# Tuning a helical minibinder against the exodeoxyribonuclease 7 small subunit

The starting design was an 82-residue minibinder that laid its first two helices along the helical small subunit of exodeoxyribonuclease 7 from Haemophilus influenzae. All structures and binding outcomes here were computed rather than measured.

Target sequence: MARKPASSQDFETTLVQLENIVTHLENGDLPLEEALKEFEQGVQLAKLGQERLQQAEQRIQILLQKTEDAPLNDYKGNDYEGNA

Starting binder: MSIPEMVFRLAIALAKLATLAFKVYRKVLKETGDPNDPMVKKFKKLGEYALEIAERLMKMVREDVSEEGVKEFEKVFSQLNQ

A model of the two together, with the target as the first chain:
Amino acid sequence: MARKPASSQDFETTLVQLENIVTHLENGDLPLEEALKEFEQGVQLAKLGQERLQQAEQRIQILLQKTEDAPLNDYKGNDYEGNA
Amino acid sequence: MSIPEMVFRLAIALAKLATLAFKVYRKVLKETGDPNDPMVKKFKKLGEYALEIAERLMKMVREDVSEEGVKEFEKVFSQLNQ
């Protein structure tokens, strides 16, 4: 019985939380500061969900590697021009 | 629920999150008249980021998602132009 009930259900819980955030924001009743906080939490939930899936299946990690790289960075200021 | 379905639902939720962030971005920009307002910039950036992740997730599972699911994702994506 090599069941690991935590990893799959943890992802499902994370997904439900994200979907609740979406519903909350769809209603449009939140103050802007609270809406911003929930948006940021939604992104963090997506990253957590990817990590849970990676532990279980390890098929999706490549897609989310980009978000691990500090998305607020100024994309490194790479000014290399000449190569389209 | 299978892993492709989990990834698909995550992509849909993020696409909807992006659409809502852009909607708020446009509303706050219209009300403030200031594209440099911190809230305007934050909502725009969040929308762009969430959309990027949603699109990448959907590409990853496209082979495992029905055409109905792909159309659902693209419908959300098309709302970004409003």

Binder helix 1 supplied most of the interface, running Met6, Val7, Leu10, Ala13, Leu17 and Leu20 along a hydrophobic target surface that included Phe11, Leu15, Leu18, Val22, Phe39 and Leu53. From helix 2, Met39, Phe43, Leu46 and Tyr49 covered the target's face from Leu32 to Val43. Each round mutated the current lead, meaning the best binder up to that point.

## Helix 1 and the far end of helix 2

Round 1, Met6Leu, probably came out behind in the prediction, so the starting design stayed. Met6 in helix 1 had rested against target Phe11. Branched leucine may fit there less easily than flexible methionine, but the mutant could not be placed reliably enough to tell.

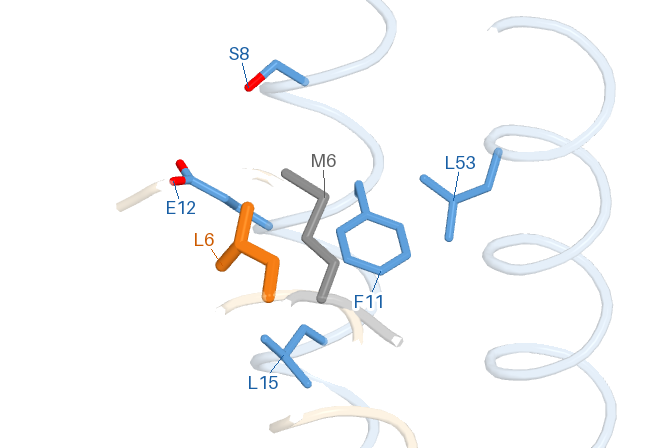
Met6Leu near target Phe11, Leu15 and Leu53, with the old side chain gray, the new one orange and target residues blue. Dashes in these pictures mark polar contacts in a single prediction; the text goes by what most predictions agree on, which may be fewer bonds.

In round 2, Arg56Glu + Asp64Tyr + Glu67Pro came out far ahead in the prediction and became the current lead. None of the original residues had consistently reached the target. On helix 2, Tyr64 now lay against target Glu57 and hydrogen-bonded to it, while Glu56 grazed target Gln50. Pro67 in helix 3 stayed off the interface. Tyrosine's reach and hydroxyl offer a plausible explanation, but this round could not separate the mutations.

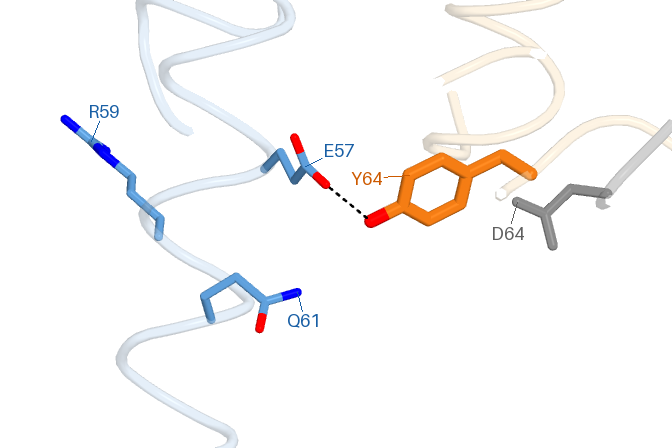
Asp64Tyr with target Glu57, Arg59 and Gln61.

Predicted affinity was lower with Ala13Ile in round 3. Both side chains met target Leu18 from helix 1, but binder Ile3 lost target Ala56 and Ile60, and binder Leu17 lost target Val43. The extra bulk may have nudged the helix out of its seat.

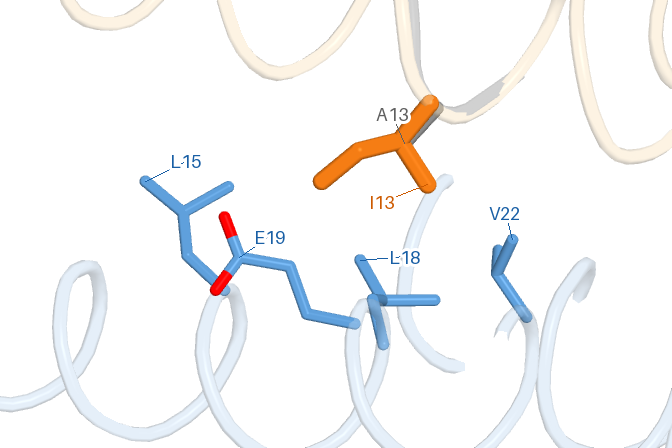
Ala13Ile among target Leu15, Leu18, Glu19 and Val22.

Met1Lys underperformed in silico in round 4. From the N-terminal loop, methionine had covered target Phe11, Glu12 and Leu15, whereas lysine found no lasting partner. Binder Ile3 and Met6 also lost packing, so the cost may have come from loosening the neighbouring helix.

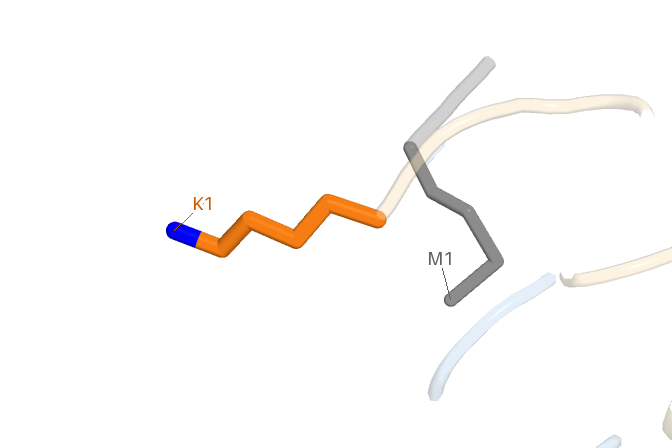
Met1Lys, with the old binder superimposed on the new pose.

Round 5, Glu56Arg, was predicted to be harmless but no improvement, and Glu56 stayed. The restored arginine leaned on target Gln50, which glutamate had only brushed. This reversal suggests that the gain in round 2 came from Asp64Tyr, Glu67Pro or both.

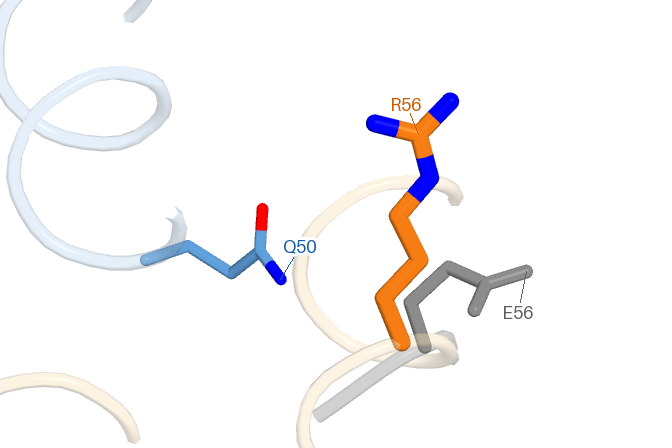
Glu56Arg beside target Gln50.

## The target patch from Leu53 to Ile60

Val7Ile came out slightly behind in the prediction in round 6. Either residue sat against target Leu53, and binder Leu10 gained packing, but Ile3 lost target Ala56 and Tyr64 lost its hydrogen bond to target Glu57. Even one added carbon may have disturbed the surrounding fit.

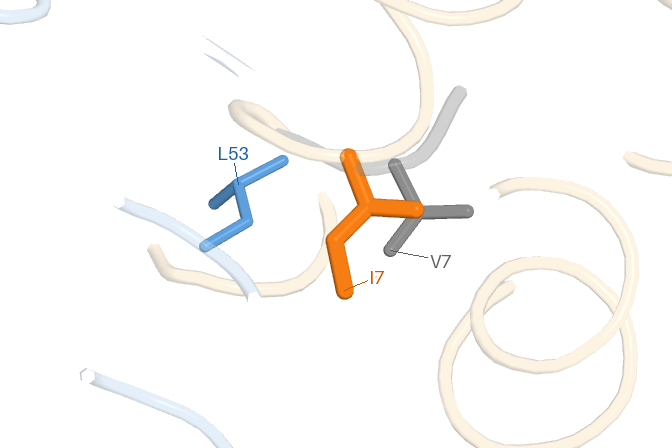
Val7Ile beside target Leu53.

In round 7, Ile3Arg was predicted to be damaging. Isoleucine, at the start of helix 1, had nestled against target Ala56 and Ile60. Arginine only skimmed these and target Leu53 and Glu57, forming no salt bridge. This largely nonpolar patch seemed to prefer a hydrophobic partner.

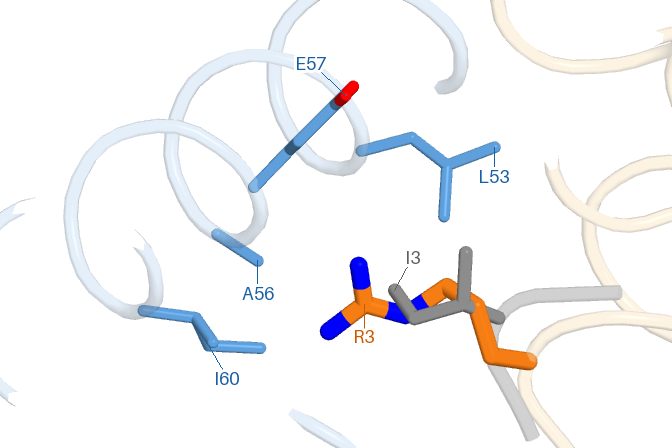
Ile3Arg with target Leu53, Ala56, Glu57 and Ile60.

## The helix 1 face and its N-terminal loop

Round 8 combined Leu10Met + Ala13Trp + Val24Pro, and predicted affinity was far lower. Leu10 had touched target Phe11, Leu15, Gly49 and Gln50, while Ala13 met target Leu18 and Val24 met target Phe39. No dependable arrangement emerged for the mutant. Proline can break a helix and tryptophan could crowd an alanine site, but neither was tested alone.

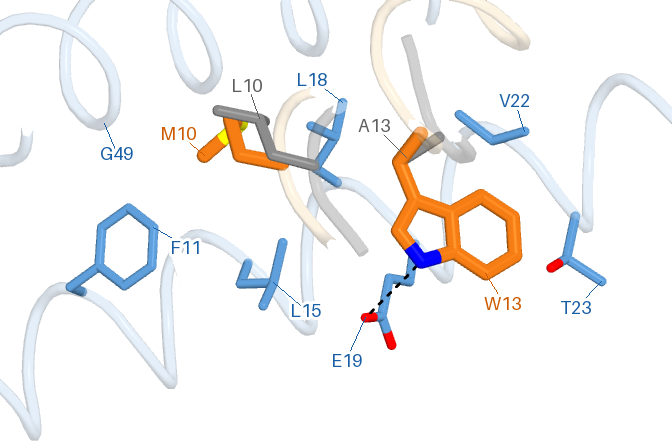
Leu10Met + Ala13Trp near target Phe11, Leu15, Leu18 and Val22.

Met1Ile was predicted to be harmful in round 9. Isoleucine kept target Glu12 but gave up target Phe11 and Leu15, and binder Ile3 again came away from its patch. Hydrophobicity alone was apparently not enough to replace methionine.

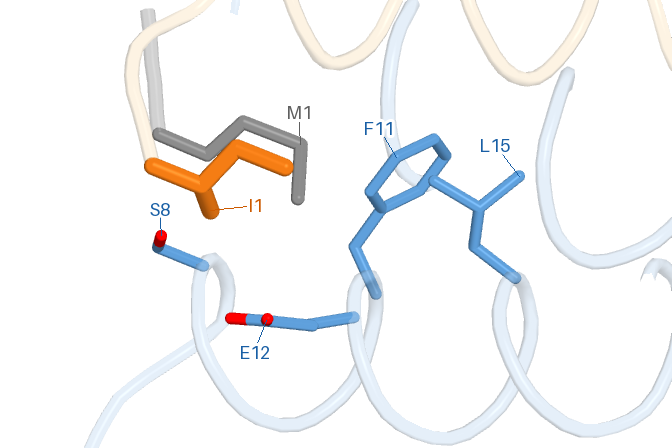
Met1Ile with target Ser8, Phe11, Glu12 and Leu15.

In round 10, Met1Phe + Leu17Trp + Ala21Trp fell far behind in the prediction. Phe1 retained only a glancing contact with target Glu12. Leu17 had fitted against target Val22, Phe39, Gly42 and Val43, and Ala21 against target Phe39. The tryptophans spread further, Trp17 to target Leu18, Ile21 and Leu25 and Trp21 to target Leu32, Ala35 and Leu36, and the binder shifted. Their bulk may have displaced it, though the change at position 1 could also have contributed.

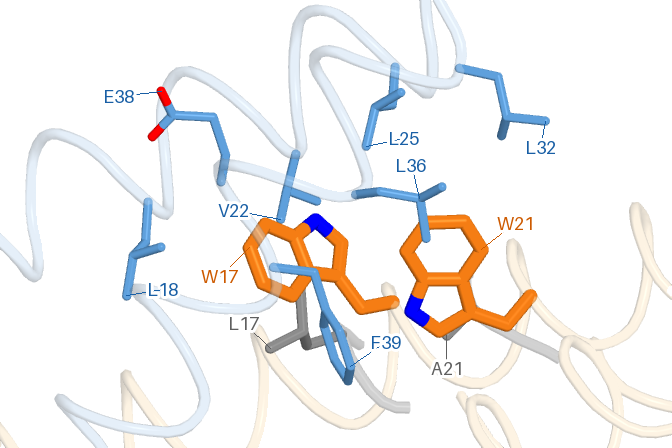
Leu17Trp + Ala21Trp near target Leu18, Val22, Leu25, Leu36 and Phe39.

Round 11, Met1Arg + Leu17Met + Leu20Trp, underperformed in silico. Met17 preserved leucine's contacts. Trp20 kept target Leu25 and Phe39, exchanged target Glu26 for Ala35, and hydrogen-bonded to the backbone of target Leu25. Arg1, however, left methionine's site and scarcely reached target Ser8, while binder Ile3 lost its packing. The N-terminal losses may have outweighed the new bond, but no single mutation could be blamed.

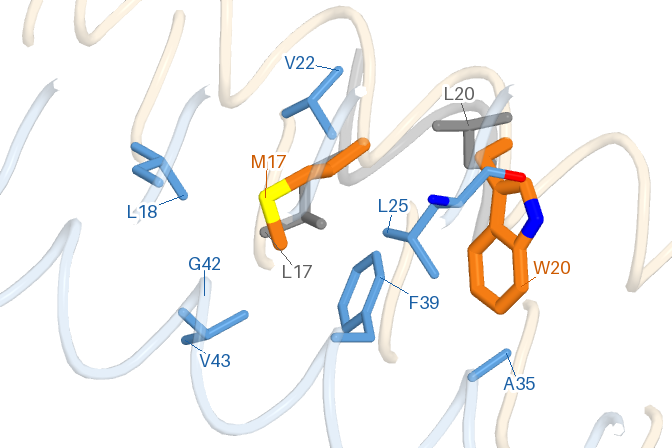
Leu17Met + Leu20Trp near target Val22, Leu25, Ala35 and Phe39.

Ile3Phe was predicted to be slightly advantageous in round 12 and was carried forward. The ring kept target Ala56 and Ile60 and added target Leu53 and Glu57. A broad hydrophobic face probably covered this patch more fully than isoleucine had.

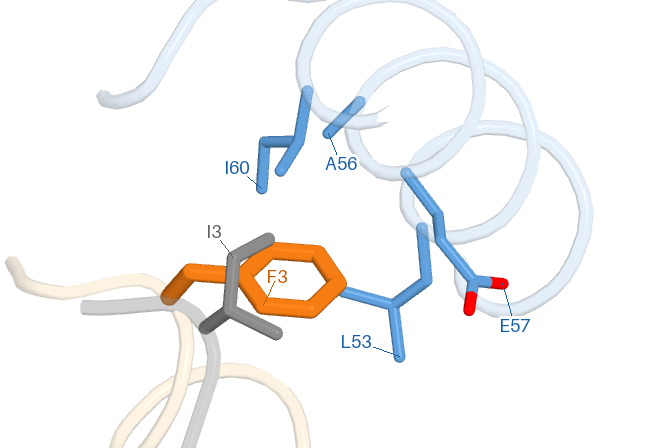
Ile3Phe with target Leu53, Ala56, Glu57 and Ile60.

Pro4Glu left predicted affinity about level in round 13 and was not adopted. Neither residue held a contact with the target from this early turn of helix 1, which may explain the indifference despite some reshuffling elsewhere.

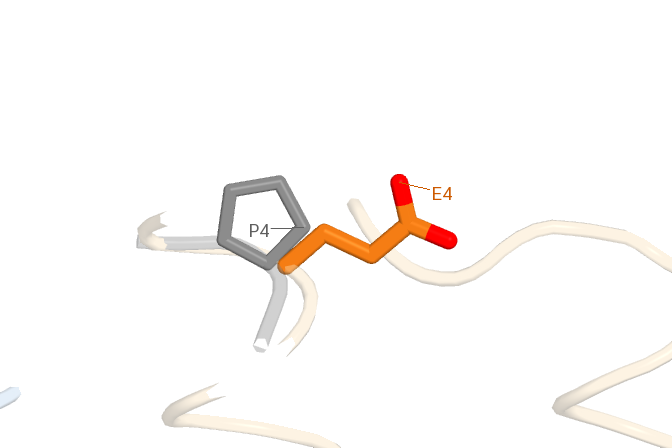
Pro4Glu on the binder.

In round 14, Leu20Lys was predicted to be tolerated, without displacing the current lead. Lysine lost target Glu26 but still lay against target Leu25 and Phe39. Its hydrocarbon stem presumably stood in for leucine.

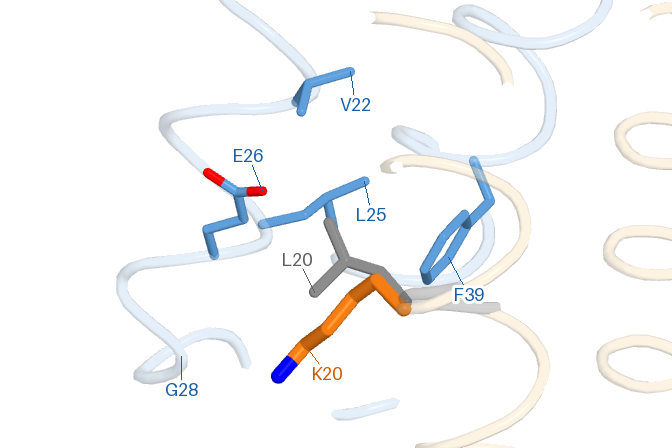
Leu20Lys near target Val22, Leu25, Glu26 and Phe39.

Round 15, Met1His, came out about even in the prediction, and Met1 stayed. Histidine surrendered methionine's packing and just brushed target Glu12, which gained a salt bridge with binder Arg9. Unlike in earlier position 1 variants, residue 3, now phenylalanine, held its patch. That may matter more than the contacts of residue 1 itself, although the different backgrounds cloud the comparison.

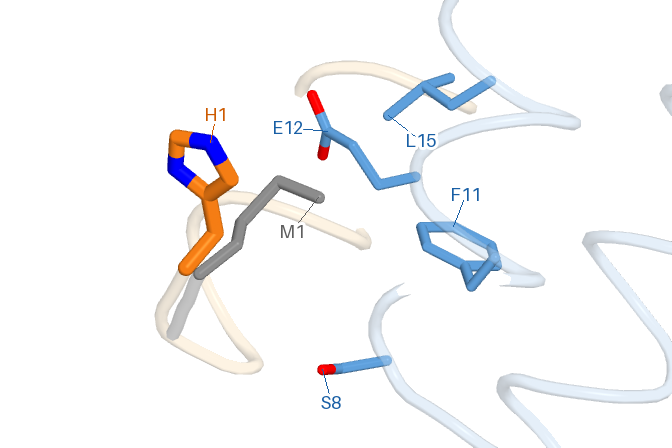
Met1His with target Ser8, Phe11, Glu12 and Leu15.

## The helix 2 face

Tyr49Gln slightly outperformed the current lead in silico in round 16 and replaced it. Both residues rested on target Val43, and binder Ile53 regained a contact with target Ala46. The slimmer glutamine may have let helix 2 settle closer.

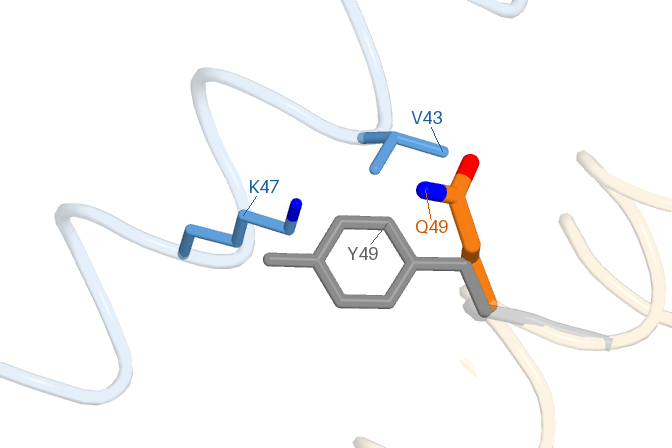
Tyr49Gln beside target Val43 and Lys47.

Phe43Leu was predicted to be harmless in round 17, with no gain, so Phe43 remained. Leucine kept target Leu36 and Phe39 but no longer reached target Leu32. A new salt bridge between binder Lys42 and target Glu40 may have offset that loss.

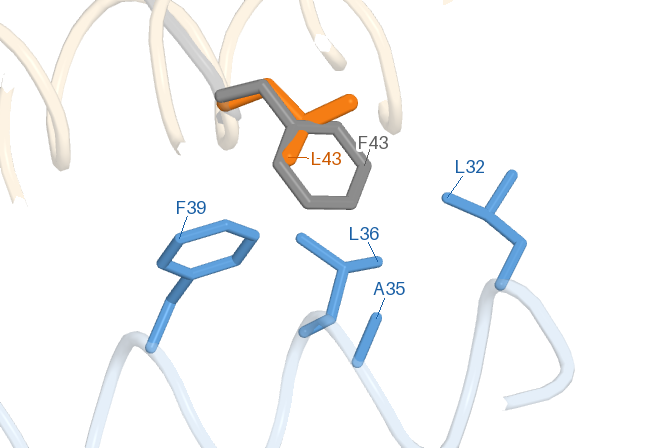
Phe43Leu among target Leu32, Ala35, Leu36 and Phe39.

With Leu57Lys in round 18, predicted affinity was lower. Leucine had lightly touched target Gln50 and Leu53. Lysine pressed on Gln50 alone, while binder Met1 and Leu10 both lost target Leu15. A charge beside the hydrophobic interface may have unsettled helix 1.

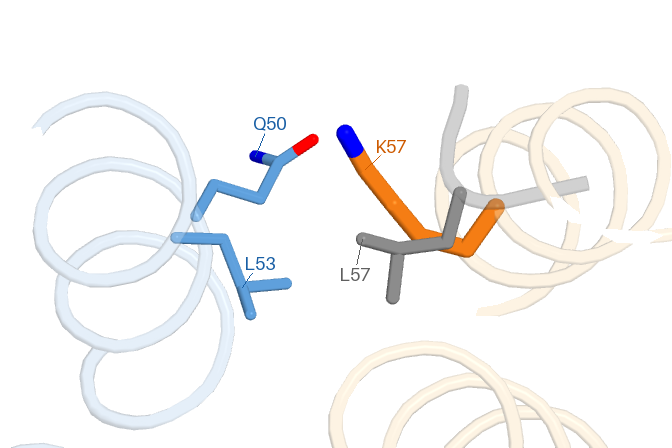
Leu57Lys beside target Gln50 and Leu53.

## The whole interface

The best design overall carried Ile3Phe + Tyr49Gln + Arg56Glu + Asp64Tyr + Glu67Pro. It came out far ahead of the start in the prediction, with a confidently modelled interface.

Final binder: MSFPEMVFRLAIALAKLATLAFKVYRKVLKETGDPNDPMVKKFKKLGEQALEIAEELMKMVREYVSPEGVKEFEKVFSQLNQ

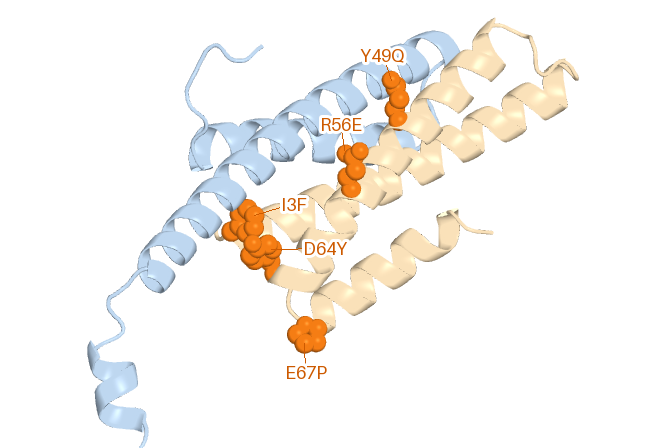
The final complex, with the target pale blue, the binder pale orange and side chains that differ from the start as orange spheres.

The predictions favored a closely fitted hydrophobic stripe on helix 1. This meant an aromatic residue at position 3 for target Leu53 to Ile60, valine at 7, a small residue at 13 facing target Leu18, and probably methionine at 6. Leu10, Leu17, Ala21 and Val24 continued the stripe toward target Phe39, though they were changed only in combinations. Methionine suited position 1, with histidine tolerated alongside Phe3.

On helix 2, the predictions accepted phenylalanine or leucine at 43, slightly preferred glutamine to tyrosine at 49, and favored leucine over lysine at 57. The largest predicted gain came with Tyr64, hydrogen-bonded to target Glu57, together with Pro67. Positions 4, 20 and 56 tolerated the charged residues tried. The predictions argued against lysine or isoleucine at 1, positive charge at 3 or 57, and combinations that put tryptophan or proline into the central stretch of helix 1.